An arginine projects from a helix of the target, the ribonuclease VapC from Bacillota, at the edge of a nonpolar patch rich in leucine and tryptophan. A 94-residue helical minibinder covers the patch and gathers acidic side chains around the arginine. All the structures here are generated by a model, and the effects on binding are predicted from them, not measured.

Target sequence: MERVMVDTSAVYALLDRSDKRHAQAKKLLHHLRVTSAPILLTNFVVAECHALIAGRLGPDLGRAWLRGLVWPVERVTEEDENRAREIILTYEDKSFSYTDATTFALMERLNIGTVFAFDIHFAQFGFRLLRD

Starting binder: GLRRLAEALRAQYRRDLRGELAKLEAFEQRAAEIRRAGGPDEAEQLLELNWDVIETLVDDMADIKKTDEAARRARRAMGVPPEEADAEILRPDQ

Predicted starting complex, target first:
């Protein structure tokens, strides 16, 4: 079964009832559950999610998020970071963040083609955005 | 009035936070029970528990976020400066 990468944009949409993608995000999360899809996040995405949650909802909920994060976390390697820097420097007309580029590099290395995200940068780089 | 609404929302936030931490503790205890029993379906039970954790946490945090935002709006409507209103709502239980 193909693995699915999870991005910060999906986590945020799940946590914000007023986000226009909230209902879609919940539907996609349920789809991943019923299909038993293998999921992962990168350690950089975990850090980004924690900063977002702690900053907007407070440090206690940030700690609760980390305590309840039971999804597998894949470590970004030095090879991934070298590739991420190459991607950012090559694509001068894109505004890829370092977190995005390390996710792209890791997905390339692990041959993961699908991401649960609402960030169009993933599709622009060539990955499939999860749809139900 | 607005003062009573803001106080009620702050109290709700604190109750929700305590409830969330209690749920996480219960999940951890359940995981320990499953591992201690060690039956032939241990891995399947832990996987299902992990999905329960994720879906529960996501739903609860979205609700807590909504309550926190409402509390901030109520305090701003009372004329509390934004930096004070946001800081007070985000502080841990005293």
């Amino acid at each position: 079964m193909e693995r699915v990468m999870v991005d910060t944009s999906a986590v945020y949409a799940l946590l914000d009832r007023s986000d226009k993608r909230h209902a879609q995000a919940k539907k996609l999360l349920h789809h991943l559950r019923v299909t038993s899809a293998p999921i992962l996040l990168t350690n950089f995405v975990v850090a980004e999610c924690h900063a977002l949650i702690a900053g907007r909802l407070g440090p206690d909920l940030g700690r609760a998020w980390l305590r309840g994060l039971v999804w597998p976390v894949e470590r970004v390697t030095e090879e991934d970071e070298n590739r991420a820097r190459e991607i950012i420097l090559t694509y001068e007309d894109k505004s890829f963040s370092y977190t995005d580029a390390t996710t792209f590099a890791l997905m390339e290395r692990l041959n993961i083609g699908t991401v649960f995200a609402f960030d169009i940068h993933f599709a622009q780089f060539g990955f499939r955005l999860l749809r139900d | 009035g607005l003062r009573r609404l803001a106080e009620a929302l702050r109290a709700q936030y604190r109750r929700d936070l305590r409830g969330e931490l209690a749920k996480l503790e219960a999940f951890e205890q359940r995981a320990a029970e499953i591992r201690r029993a060690g039956g032939p379906d241990e891995a399947e039970q832990l996987l299902e528990l992990n999905w329960d954790v994720i879906e529960t946490l996501v739903d609860d945090m979205a609700d807590i976020k909504k309550t926190d935002e409402a509390a901030r709006r109520a305090r701003r409507a009372m004329g509390v400066p934004p930096e004070e209103a946001d800081a007070e709502i985000l502080r841990p239980d005293q």

That arginine is target Arg33, and its partners are Glu48, Asp52 and Glu55 on binder helix 2. This helix supplies most of the interface, with helix 1 alongside. Each mutant is built from and compared with the template, the best design so far. Substituted residues always belong to the binder.

Mutant 1 carries Tyr13→Phe in helix 1, where the tyrosine hydrogen-bonds to the backbone of target Leu57. Predicted affinity holds about level, and the template stays. The phenylalanine rests against target Leu61, which may compensate for the missing hydroxyl.

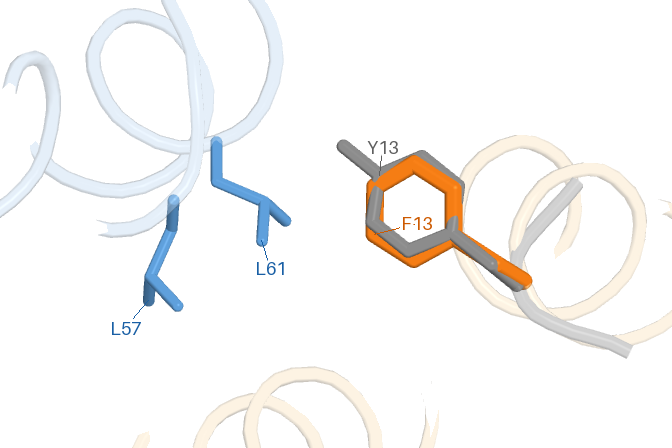
Tyr13→Phe beside target Leu57 and Leu61, with the old side chain gray, the new one orange and target residues blue. Dashes in these pictures mark polar contacts in a single prediction; some don't hold up in repeat predictions, and the text doesn't count them.

Mutant 2 combines Glu55→Lys and Asp63→Gln in helix 2. The original acids form salt bridges with target Arg33 and Arg17, respectively. This is a far poorer predicted binder, with no reliable pose. A lysine facing an arginine plausibly brings repulsion, but neutralizing position 63 could also contribute.

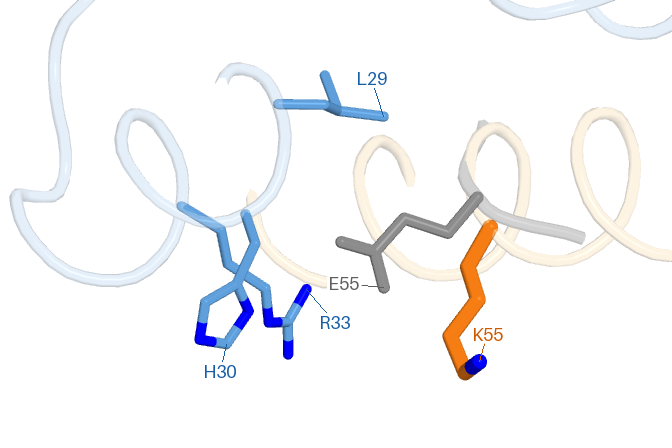
Glu55→Lys with target Leu29, His30 and Arg33.

Mutant 3 makes Leu24→Glu, at a helix 1 leucine lying against target Ala64 and Arg67. Predicted affinity falls steeply, and the binder's placement becomes uncertain. Despite the nearby arginine, this spot probably needs nonpolar packing, since partly burying a carboxylate strips away its water.

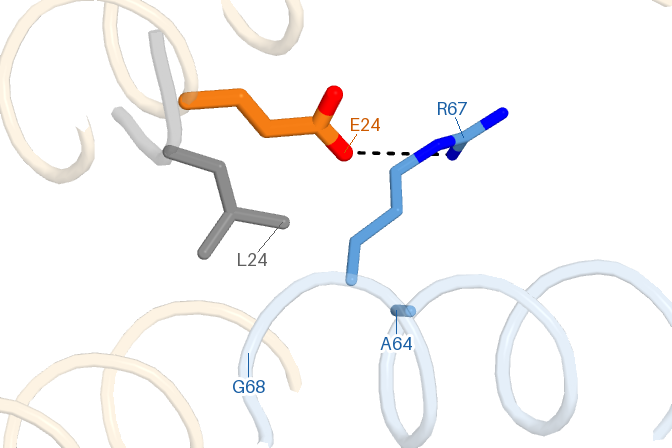
Leu24→Glu with target Ala64, Arg67 and Gly68.

Mutant 4 brings together Leu24→Gln, Val58→Trp and Asp63→Glu. On the target, the leucine meets Ala64 and Arg67, the valine touches Leu14, and the aspartate pairs with Arg17. By the model, the mutant is much less likely to bind, and no dependable complex emerges. Added polarity, extra bulk or a longer acid could each be responsible.

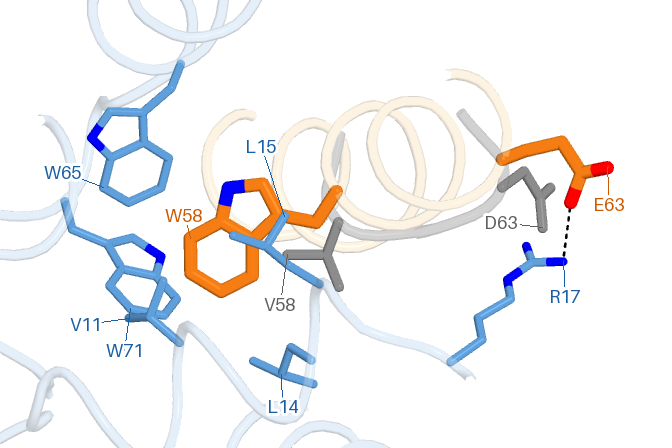
Val58→Trp and Asp63→Glu among target residues including Leu14, Arg17 and Trp65.

Mutant 5 has Lys65→Leu in helix 2. The lysine lies along target Tyr12 and Leu57 and forms a salt bridge with target Asp16. Predicted affinity falls. A branched, nonpolar side chain may suit this partly polar spot poorly, though there is no trustworthy pose to check that against.

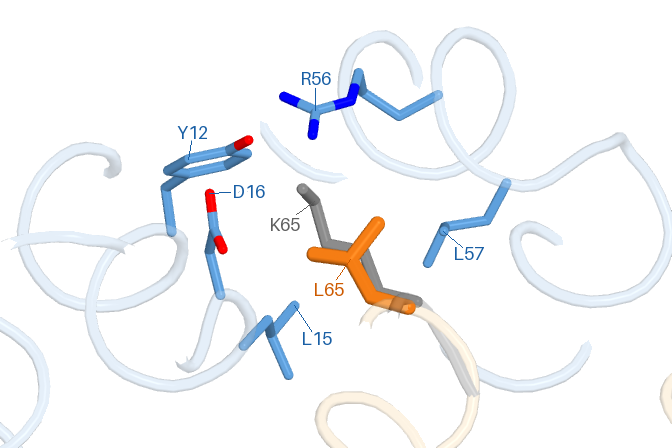
Lys65→Leu near target Tyr12, Asp16 and Leu57.

Mutant 6 pairs Glu48→Trp with Ala62→Ser in helix 2, where the glutamate bridges to target Arg33 and the alanine sits on target Leu15. The result is a much poorer predicted binder that the model cannot place with confidence. The cost may come from losing a charge pair, setting a hydroxyl against a leucine, or both.

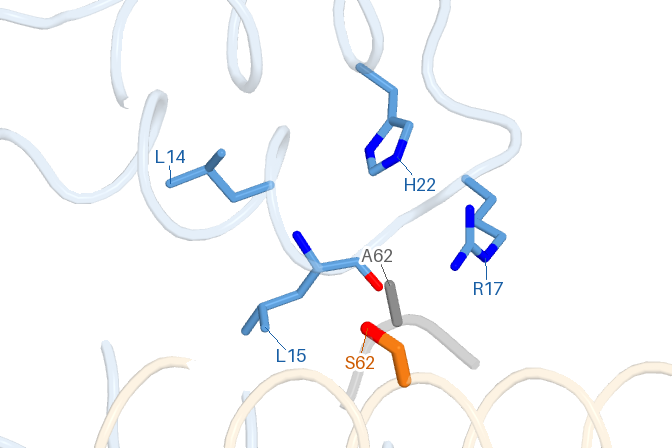
Ala62→Ser, laid onto the template's pose, with target Leu14, Leu15, Arg17 and His22.

Mutant 7 introduces Leu17→Phe in helix 1, where the leucine contacts target Asp60 and Leu61. Predicted affinity falls sharply, and the pose is unresolved. Both side chains are hydrophobic, so the ring's size or shape is the likely difficulty.

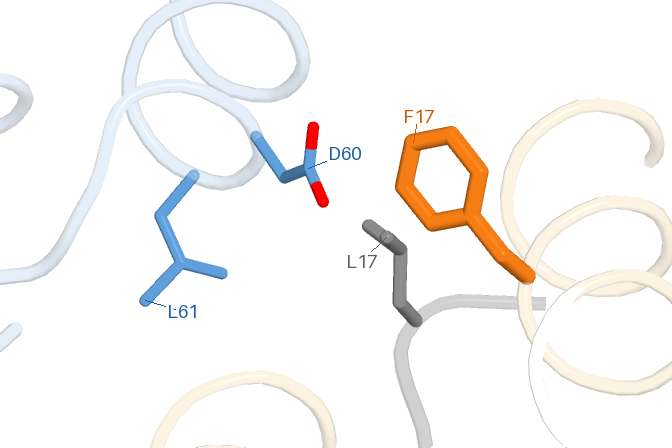
Leu17→Phe with target Asp60 and Leu61.

Mutant 8 carries Lys66→Glu, at a helix 2 lysine that only grazes target Arg17. Predicted affinity rises, and this becomes the template. The glutamate lies against that arginine and forms a salt bridge, apparently turning repulsion into attraction.

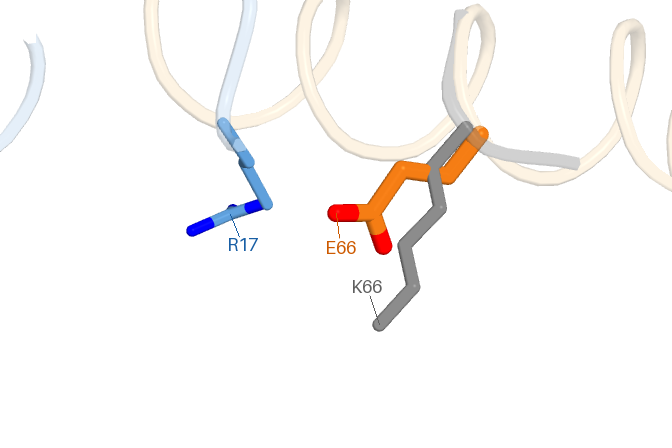
Lys66→Glu with target Arg17.

Mutant 9 makes Glu55→Ser and Glu66→Leu, replacing acids paired with target Arg33 and Arg17. The model rates it far less likely to bind and finds no convincing pose. As in mutant 2, both arginines lose a partner, which suggests that charge pairing matters without showing which pair matters more.

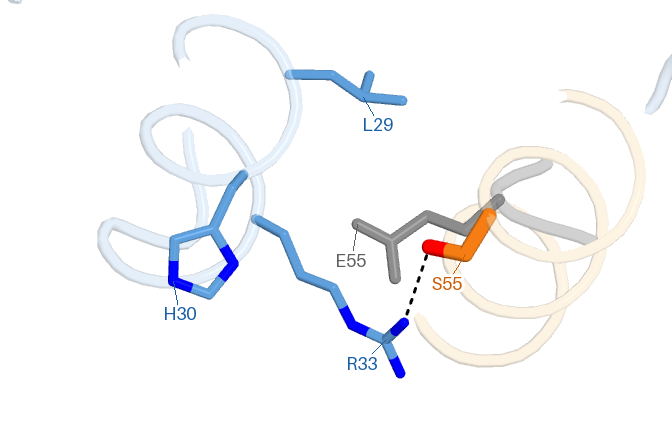
Glu55→Ser with target Leu29, His30 and Arg33.

Mutant 10 combines Leu47→Asp in helix 2 with Leu90→Phe in helix 3. The first leucine has no consistent target contact, and the second just brushes target Gly55, Arg56, Gly58 and Pro59. This is a better predicted binder, so both substitutions enter the template. Neither new side chain touches the target steadily, leaving the gain unexplained.

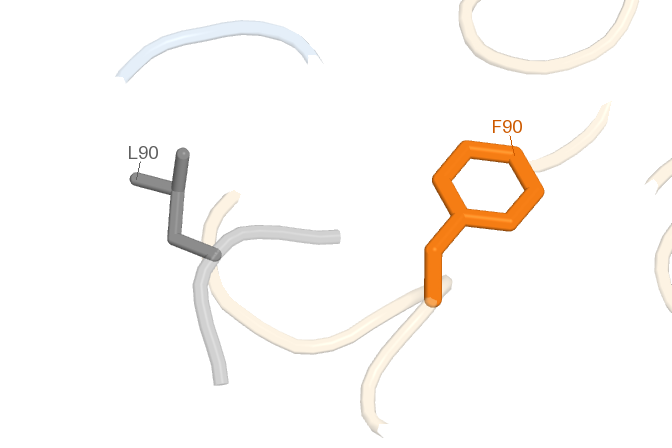
Leu90→Phe, with the old binder laid onto the new pose and no target residue near enough to draw.

Mutant 11 has Ala62→Asp, at an alanine now nestled against target Leu15 and Arg17. Predicted affinity falls a long way. The aspartate touches target Arg17 and hydrogen-bonds to its backbone but leaves target Leu15, while binder Tyr13 and Asp59 lose their hydrogen bonds. A charged group probably fits badly where a methyl group sat, outweighing the new bond.

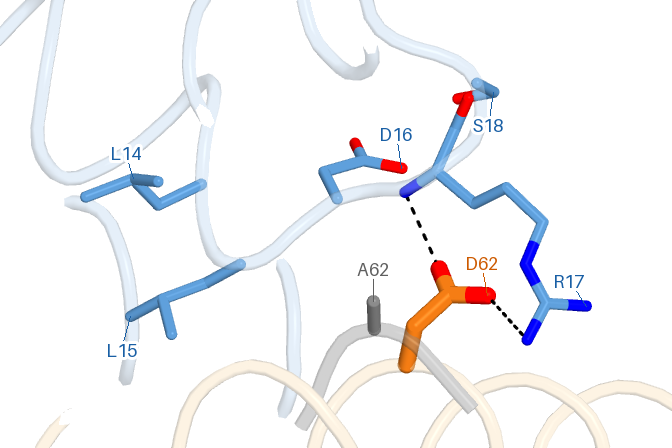
Ala62→Asp with the target stretch from Leu14 to Ser18.

Mutant 12 makes Ile54→Thr in helix 2, where the isoleucine touches target Leu29, Val70 and Trp71. By the model it is more likely to bind, and it takes over as template. Threonine keeps the Leu29 contact and hydrogen-bonds to Trp71, which binder Asn50 now also touches. A branched side chain with a hydroxyl seems to suit this spot, although some neighbouring contacts are lost.

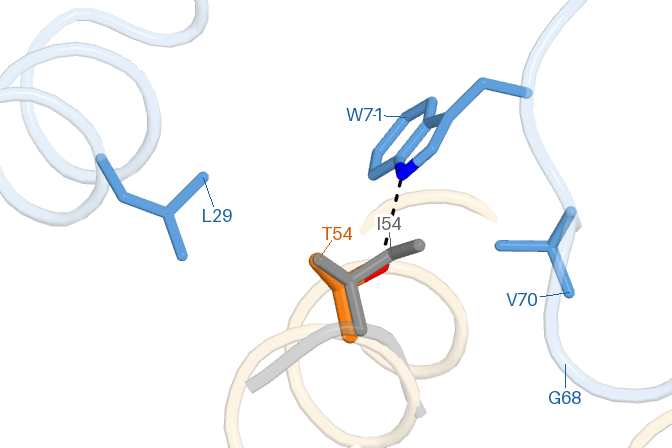
Ile54→Thr with target Leu29, Gly68, Val70 and Trp71.

Mutant 13 carries Gln94→Arg at the binder's C-terminus, which has no lasting contact with the target. Predicted affinity is essentially unchanged, so the template stands. The arginine finds no steady partner either, presumably leaving its charge in solvent.

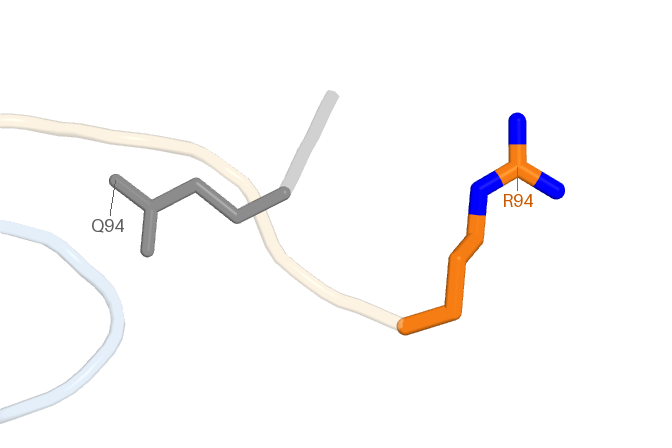
Gln94→Arg, with the old binder laid onto the new pose and no target residue within drawing range.

Mutant 14 introduces Glu20→Leu, at a helix 1 glutamate without a regular target partner. Predicted affinity rises, and the substitution is carried forward. The leucine only skims target Ala64, while binder Val53 regains contact with target Val70. It may extend the nonpolar face between binder Leu17 and Leu24, but so light a touch is a weak explanation.

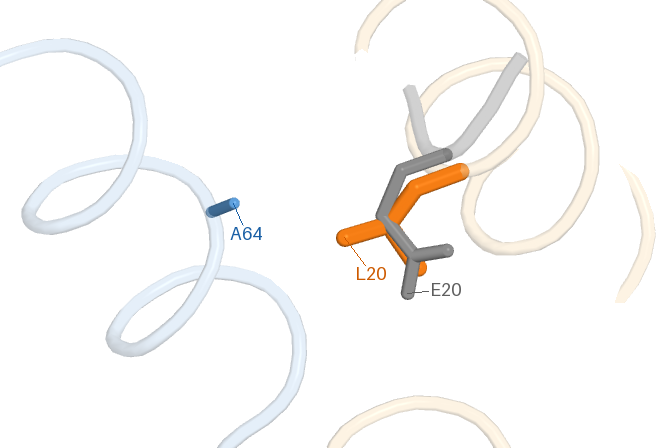
Glu20→Leu with target Ala64.

Mutant 15 joins Asp47→Glu, Lys65→His and Asp68→Ile, all in helix 2. Asp47 scarcely reaches target Trp71, Lys65 touches target Leu57 and pairs with target Asp16, and Asp68 has no stable contact. The combination is a better predicted binder and becomes the template.

Glu47 remains peripheral. His65 gives up the salt bridge but lies against target Tyr12, Asp16 and Leu57 and hydrogen-bonds to the backbone of target Leu15. Binder Ile68 and Phe90 both reach target Leu57. Elsewhere, binder Arg14 pairs with target Asp60, and binder Arg72 hydrogen-bonds to the backbone of target Arg56. Fuller burial of target Leu57 may help, but no single substitution can take the credit.

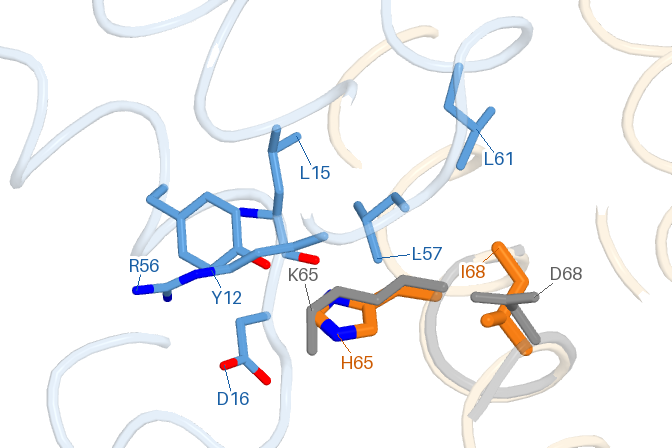
Lys65→His and Asp68→Ile near target Tyr12, Leu15, Asp16 and Leu57.

Mutant 16 makes Trp51→Met, Thr54→Trp and Val58→Phe along helix 2. On the target, the original tryptophan covers Leu29, Leu32, Arg33 and Trp71, the threonine engages Leu29 and Trp71, and the valine meets Leu14. Predicted affinity hardly moves, and the template is retained.

Met51 keeps the same partners. Trp54 reaches target Val6, Leu41, Trp65 and Trp71 and hydrogen-bonds to the backbone of target Gly68, while Phe58 adds target Val11 and Trp65. The binder's own Leu57, however, loses target Trp65 and Gly68, so the larger rings may simply trade one packing arrangement for another.

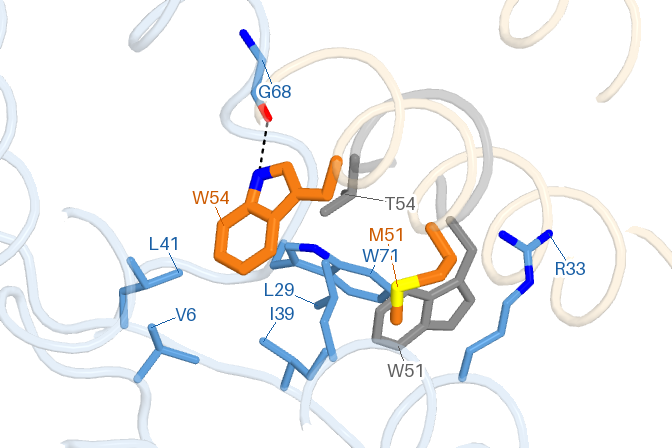
Trp51→Met and Thr54→Trp among target residues including Val6, Leu29, Arg33 and Trp71.

Mutant 17 pairs Glu47→Asp with Met61→Ile in helix 2. The glutamate lightly touches target Trp71, and the methionine sits among target Leu15, Leu61 and Trp65. The model finds it about as likely to bind, and neither substitution is kept. Asp47 has no steady contact, while isoleucine meets the methionine's partners and appears to do the same hydrophobic job.

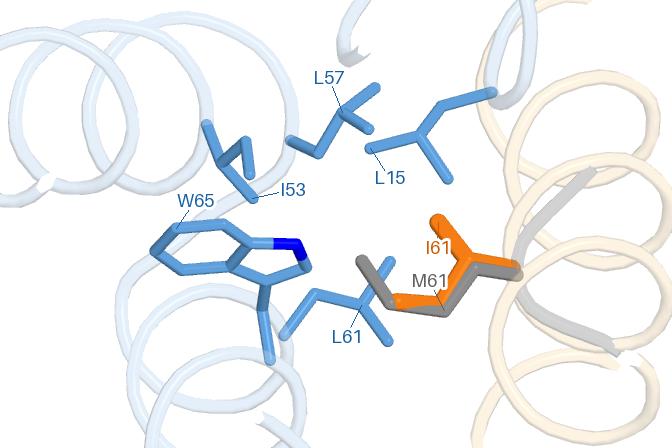
Met61→Ile near target Leu15, Leu61 and Trp65.

Mutant 18 has His65→Ala, removing the ring that contacts target Tyr12, Asp16, Leu57 and the Leu15 backbone. It is a comparable predicted binder, and the template stays. Alanine keeps only target Leu57, while binder Phe90 gains target Pro59. The histidine's extra contacts therefore seem dispensable in this background.

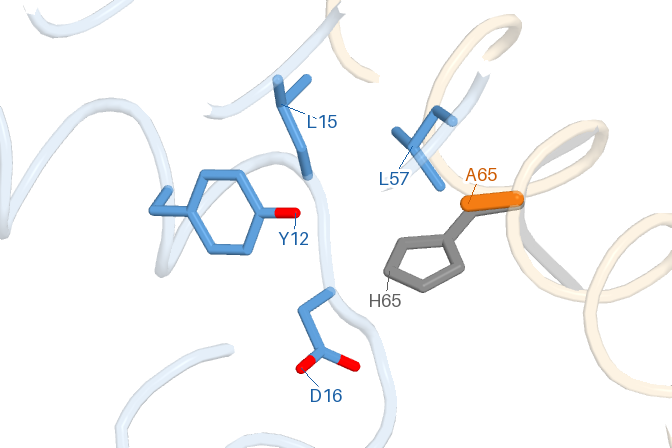
His65→Ala with target Tyr12, Leu15, Asp16 and Leu57.

The best design overall is mutant 15, a far better predicted binder than the start, with a confidently modelled interface. Relative to the start, it carries Glu20→Leu, Leu47→Glu, Ile54→Thr, Lys65→His, Lys66→Glu, Asp68→Ile and Leu90→Phe.

Final binder: GLRRLAEALRAQYRRDLRGLLAKLEAFEQRAAEIRRAGGPDEAEQLEELNWDVTETLVDDMADIHETIEAARRARRAMGVPPEEADAEIFRPDQ

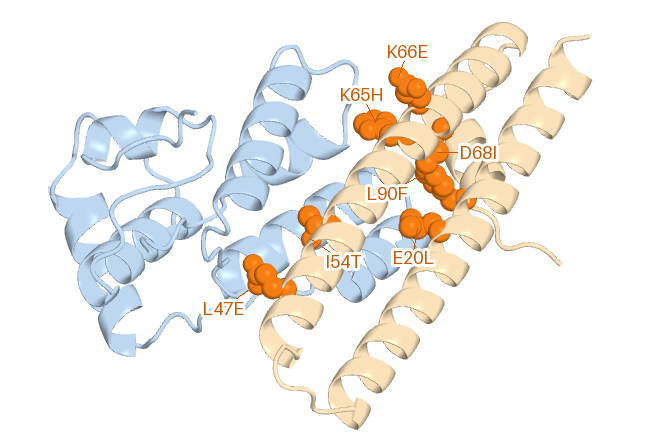
The final complex, with the target pale blue, the binder pale orange and side chains that differ from the start as orange spheres.

Against this target, the predictions favor a nonpolar stripe on helix 2 with acids at both ends. Binder Trp51, Leu57, Val58, Met61 and Ala62 cover the hydrophobic patch, with isoleucine tolerated at 61 and a hydrogen-bonding threonine preferred over isoleucine at 54. Acids at binder positions 48, 52 and 55 face target Arg33, and those at 63 and 66 face target Arg17, although only Glu66 is tested alone. On helix 1, the predictions favor leucines at 17, 20 and 24. Binder Ile68 and Phe90 cover target Leu57, with support only from combined substitutions, and in their presence position 65 accepts histidine or alanine.

The choices to avoid in the binder, by the model, are an acid at 24 or 62, phenylalanine at 17, leucine at 65 in the starting background, and removing acidic partners from both target arginines at once. Extra bulk in the centre brings no clear predicted gain, so the favored binder keeps a snug, mostly nonpolar middle and places its acids at the rim, within reach of the arginines.